Scientist: An arginine stands out at this site, a positive charge among the aromatic rings of our target, a bacterial TIR domain-containing protein.

The target sequence is: MIPQEAFLSHSSKNREFVSHLANELRRHGVPVWYSETNILGAQQWHDEIGKALRRCDWFIIVLSPDAVDSMWVKRELIFTLQDQRFEDKILPILYQPCEYTKLSWVLPSFQIINFNDNFEEGCRDLLRVFGLGYIYI

The starting minibinder is: SEEEKFKKEIEKIVRAYKNGEIDDDEFDEKLEKLFNKADDYIKEEGEKDDELVYQLMKLGFDLLAQ

Co-folded model of the target and the binder:
């Protein structure tokens, strides 16, 4: 089932990857939200995250060393793991090898979608979760 | 309880922000300090359950939405 909107949780240092991923999801009809800047509107960023987490029905977490070091990525994950609206709707994706158990010890129990080796295969696998086929161009 | 003190503090911060008593920068600073203190409290108690972090986030989001 296609998400109403998916929250892309990520480190600001991985923004280039997240922008490309968001473009791929959007061209396949998957609405996504992510913060495009952590510096501009830091207060609006906190307020916008709250609105996005209430609006979104799927949570995609971009696993990387930078994400492991981000307290706000960790806090977003804590929220969605305990909020029943996101039960079975949390998708960890592996962008870069990292110690992601530092974010949460339960992450190894998830099916983690690999983007580390092949971005296109990662997109194909992610879109399959939503019942979508990858569109080659 | 210490958890109740954290909850009262986030209520104070959000209400001050909505009332215009603190600006965007003060709001962000106070929230970051509060969550850092909550993280420290959880570590000091030896707890691995982040329930307090969840409760503070939910309360803050709910108050901002009012």

Colleague: That is target Arg75, met by Glu32, Asn36 and Asp39 on the binder's second helix. Every structure and outcome here is predicted, and none is measured.

Scientist: Does binding survive the binder mutation Y17M intact?

Colleague: Yes, it is predicted to stay intact. In the first helix, Tyr17 hydrogen-bonds to target Gln43, whereas methionine rests against target His46. Binder Ile10 and Met57 also gain contact with target Trp45. The trade seems even, and the start remains the running best.

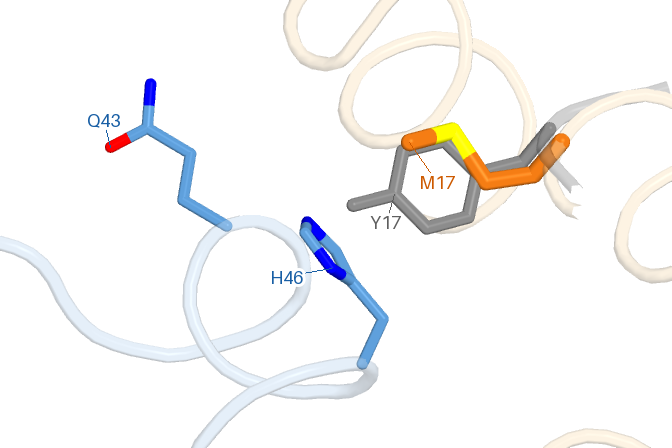
Y17M, with the old side chain gray, the new one orange, and target Gln43 and His46 blue. In every panel, a dashed line is a polar contact in that particular model; the text goes by what most predictions agree on, which may be fewer bonds.

Scientist: What's the verdict on F27Y with D50F?

Colleague: Unfavorable: weaker predicted binding. In the second helix, Phe27 has no stable target contact, and tyrosine only grazes target Ala42, Trp45 and His46. In the loop, Phe50 keeps aspartate's contact with target Ile78 and adds Lys74. Binder Met57 gains target Trp45, but binder Phe35 and Val53 lose target Trp72 and Arg75, respectively, which may outweigh the gains.

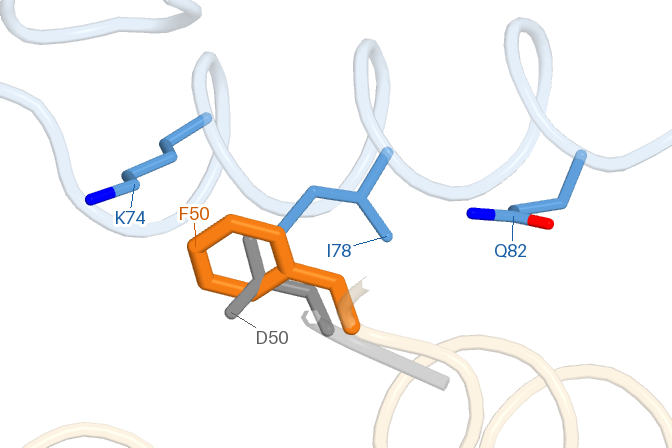
D50F beside target Lys74, Ile78 and Gln82.

Scientist: Is D50K an improvement or a regression over the running best?

Colleague: A large predicted regression. Asp50 lies against target Ile78, but the lysine variant cannot be placed reliably on the target, so no new contacts explain the drop.

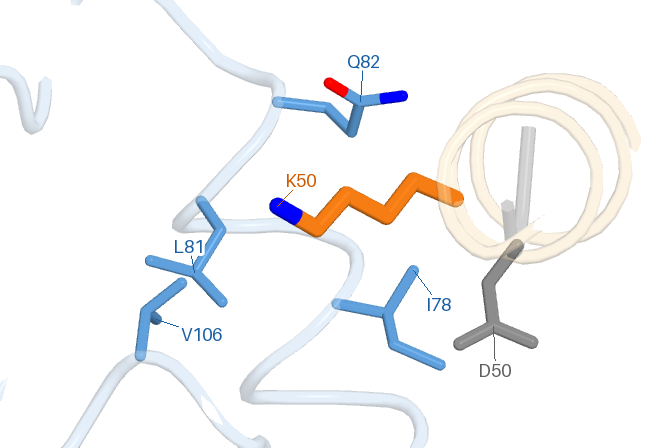
D50K with target Ile78, Leu81, Gln82 and Val106.

Scientist: How do D49T and E51Q look together?

Colleague: Poor; computed binding deteriorates. Loop position 49 loses its faint contact with target Gln82, while position 51, in the third helix, still brushes it. Two negative charges disappear, but the contacts explain little.

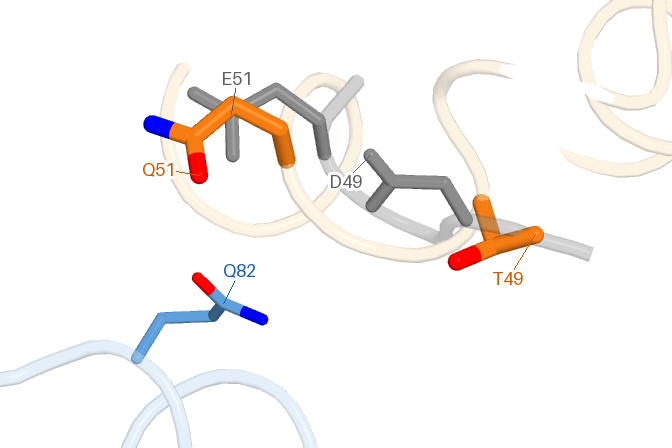
D49T and E51Q near target Gln82.

Scientist: Does binding survive Y54H intact?

Colleague: No, it is predicted to weaken sharply. Tyr54, in the third helix, lies against target Phe79, Gln82 and Asp83, and the histidine variant has no dependable bound arrangement. The smaller, more polar ring may cover this patch poorly.

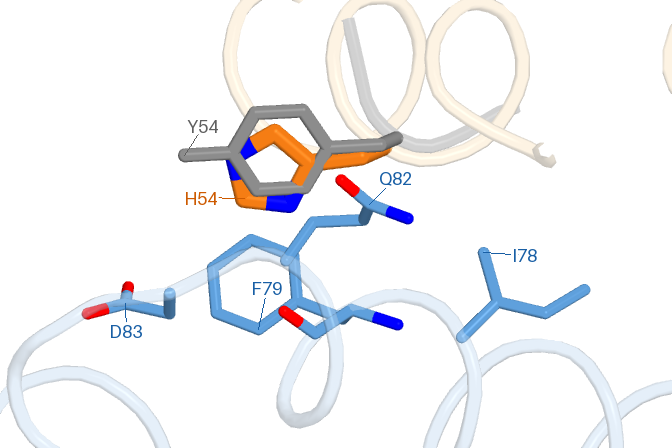
Y54H with target Ile78, Phe79, Gln82 and Asp83.

Scientist: What's the verdict on F27W?

Colleague: Favorable: much stronger predicted binding. Where phenylalanine makes no lasting contact, tryptophan meets target Gly41, Ala42 and Trp45, probably because its larger ring spans the gap. Binder Asp24, Leu31 and Phe61 gain target Gly41, Trp72 and His46, respectively, though binder Asp28 loses target Ala42. This becomes the running best.

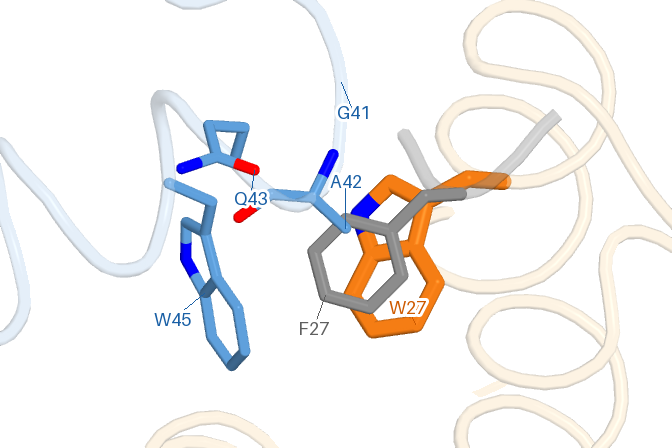
F27W beside target Gly41, Ala42, Gln43 and Trp45.

Scientist: Is E51R with K58V an improvement or a regression?

Colleague: A predicted improvement, and both carry forward. Position 51 only skims target Gln82 either way. Further along the third helix, Lys58 hardly reaches target Phe79, whereas valine sits against it and gains a backbone hydrogen bond with target Arg54. A compact nonpolar group plausibly suits that ring, but the two mutations' effects cannot be separated.

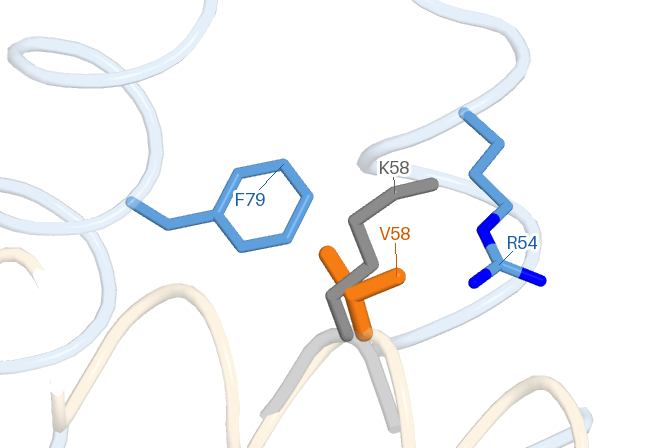
K58V with target Arg54 and Phe79.

Scientist: How does D39E with D50G look?

Colleague: Promising: modelled binding improves, and both join the running best. Glu39 keeps the salt bridge to target Arg75, Gly50 retains little contact with target Ile78, and binder Phe35 gains target Trp45. A longer acid, a more flexible loop, or both may help the helices settle.

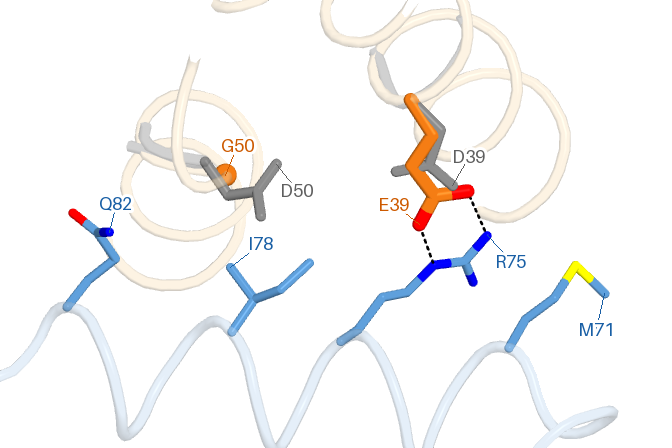
D39E and D50G with target Met71, Arg75, Ile78 and Gln82.

Scientist: Does binding survive W27Y intact?

Colleague: No, predicted binding weakens greatly. Tyrosine exchanges target Gly41, Ala42 and Trp45 for Gln43 and a hydrogen bond to His46. Binder Leu31 gains target Ala42, but binder Tyr17 loses it, and binder Asp24 and Asp28 lose their contacts with target Gly41. The new hydrogen bond apparently cannot replace tryptophan's broad face.

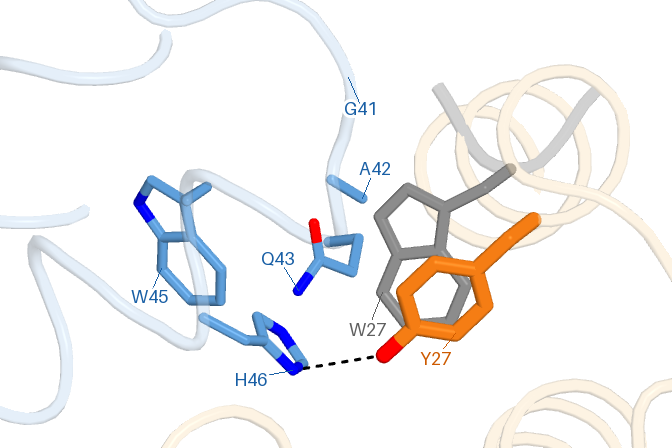
W27Y with target Gly41, Ala42, Gln43, Trp45 and His46.

Scientist: What's the verdict on V53A?

Colleague: Unfavorable: weaker computed binding. Val53, in the third helix, fits against target Arg75 and Ile78, while alanine scarcely reaches Ile78. Binder Asp49 gains target Gln82, and binder Phe35 loses target Trp45. Removing two methyl groups probably leaves a gap.

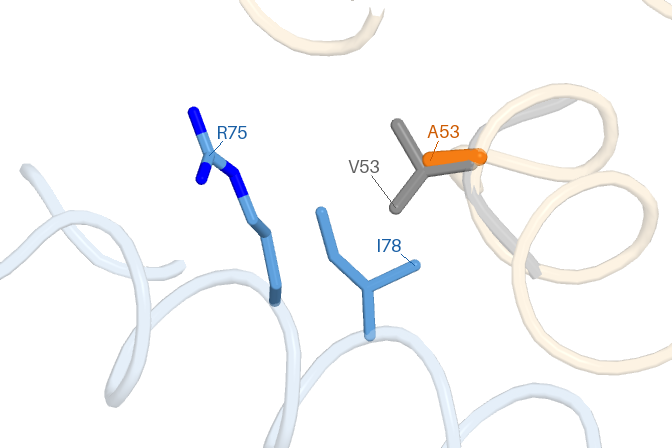
V53A beside target Arg75 and Ile78.

Scientist: Is Y17L with F35Q an improvement or a regression?

Colleague: A large predicted regression. Leu17 keeps only a trace of tyrosine's contact with target Ala42. In the second helix, Gln35 retains target Arg75 but loses phenylalanine's contacts with Trp45 and Trp72. Binder Val53 also loses Arg75. A polar amide may suit those rings poorly, though either mutation could contribute.

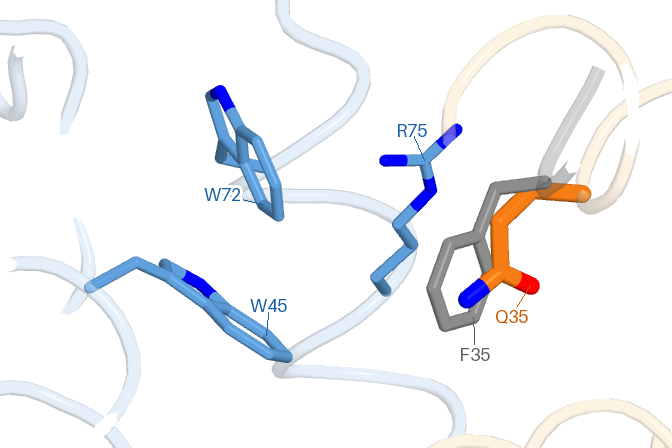
F35Q with target Trp45, Trp72 and Arg75.

Scientist: How does D24S with F61Y look?

Colleague: Poor; predicted binding deteriorates sharply. Ser24, in the second helix, lets go of target Gly41. Phe61, in the third, nestles among target Trp45, His46, Ile49, Gly50, Leu53 and Phe79, and tyrosine loses Trp45, His46 and Ile49. Binder Leu64 and Ala65 also lose target Ala42 and His46, respectively. Neither mutation can be blamed alone.

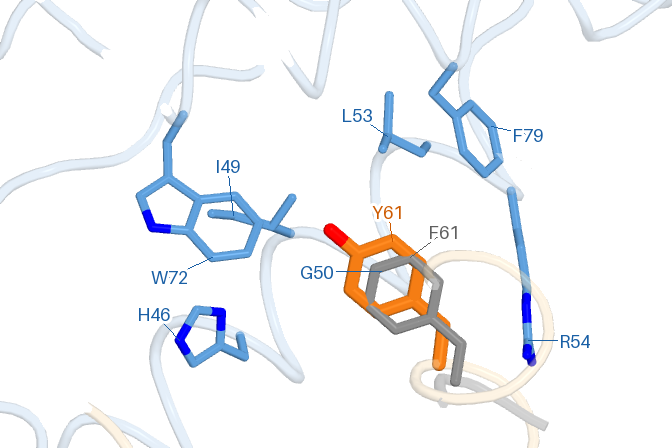
F61Y among target His46, Ile49, Gly50, Leu53 and Phe79.

Scientist: Does binding survive L31F intact?

Colleague: Yes, intact in the prediction. Either residue at this second-helix position touches target Trp45 and Trp72, but with Phe31, binder Phe35 loses both. One ring may simply take over from its neighbor. The running best keeps leucine.

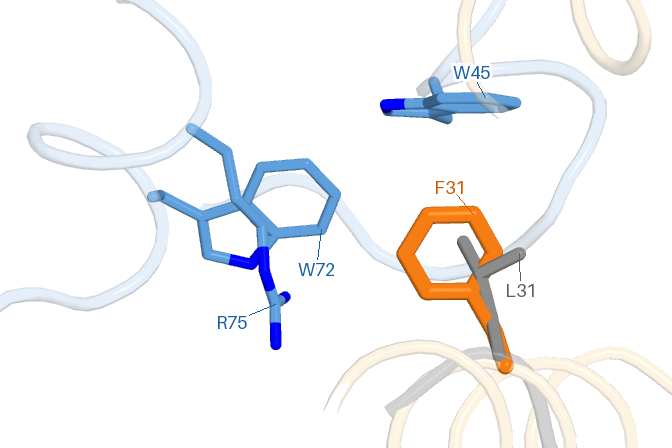
L31F with target Trp45, Trp72 and Arg75.

Scientist: What's the verdict on E39D with F61Y?

Colleague: Unfavorable: much weaker predicted binding. Asp39 preserves the salt bridge to target Arg75, while Tyr61 loses target Ile49 and Leu53. Both Tyr61 variants lose Ile49, suggesting that a hydroxyl fits this nonpolar pocket badly, although neither isolates the mutation.

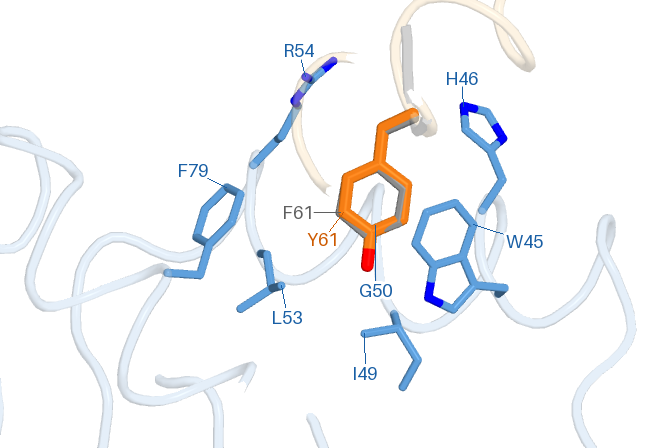
F61Y among target Trp45, His46, Ile49, Leu53 and Phe79.

Scientist: Is L31K an improvement or a regression?

Colleague: A steep regression in predicted binding. Leucine lies against target Trp45 and Trp72, and the lysine variant finds no convincing placement. Burying a charge beside those rings is probably costly.

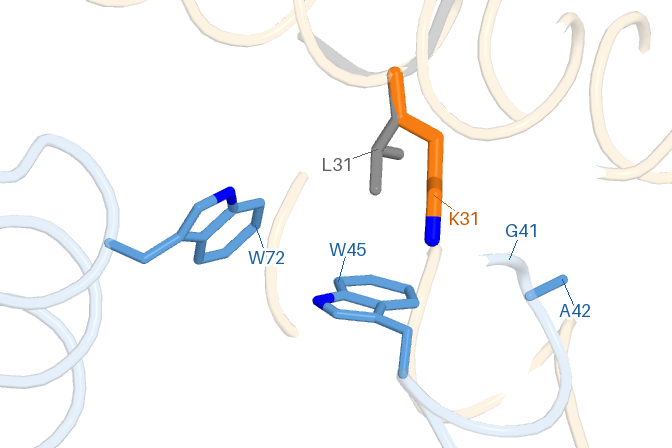
L31K laid onto the earlier design's pose, with target Gly41, Ala42, Trp45 and Trp72.

Scientist: How does R51Y look?

Colleague: Unremarkable, with predicted binding essentially unchanged. Tyrosine leans on target Gln82, which arginine only brushes, but the extra contact seems to add little. Arginine stays.

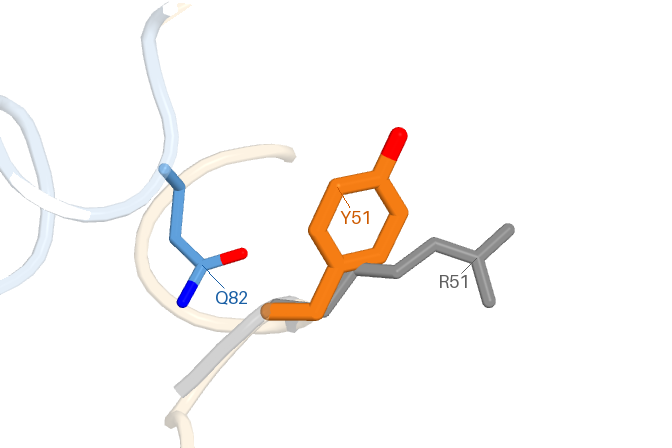
R51Y beside target Gln82.

Scientist: Does binding survive M57W with L64Q intact?

Colleague: No, it is expected to weaken greatly. In the third helix, Met57 contacts target Trp72, Arg75 and Phe79, while binder Leu64 contacts target Ala42, Trp45 and His46. The variant's position on the target is uncertain, so crowding by tryptophan and glutamine's polarity are only possible causes.

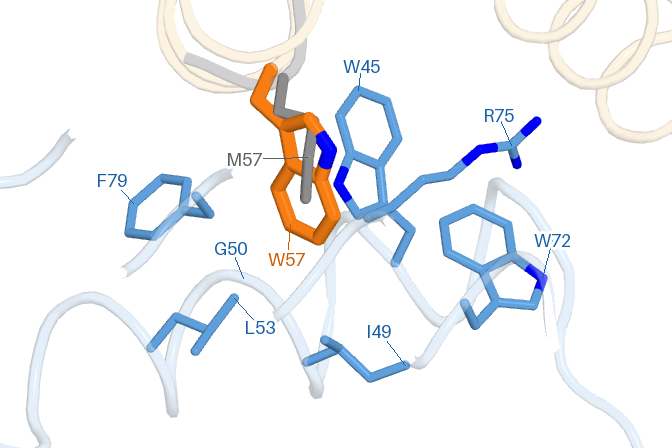
M57W with target Trp45, Leu53, Trp72, Arg75 and Phe79.

Scientist: Which design is best overall?

Colleague: The one carrying F27W, D39E, D50G, E51R and K58V. It has a confidently modelled interface and is predicted to bind far better than the start.

Its sequence is: SEEEKFKKEIEKIVRAYKNGEIDDDEWDEKLEKLFNKAEDYIKEEGEKDGRLVYQLMVLGFDLLAQ

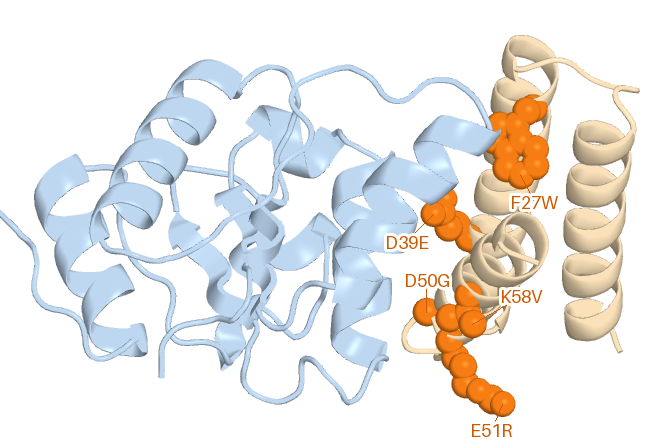
The whole final complex, with the target pale blue, the binder pale orange, and side chains that differ from the start as orange spheres.

Scientist: What does this target want from a binder?

Colleague: The predictions favor two helices laying well-fitted nonpolar side chains over target Trp45, Trp72 and Phe79. On the binder's second helix, that means tryptophan at 27, the clearest single gain, leucine or phenylalanine at 31, and probably phenylalanine at 35. On the third, it means Val53 and Tyr54, along with Met57, Val58, Phe61 and Leu64, whose support comes from paired mutations.

Around that core, binder Glu32, Asn36 and Glu39 engage target Arg75, and binder Asp62 pairs with target Arg54. Glycine at binder position 50 is favored together with Glu39, while positions 17 and 51 tolerate some change.

The predictions disfavor lysine at 31 or 50, tyrosine at 27, alanine at 53 and histidine at 54. Less certainly, they argue against added polarity at 35, 61 or 64 and extra bulk at 57.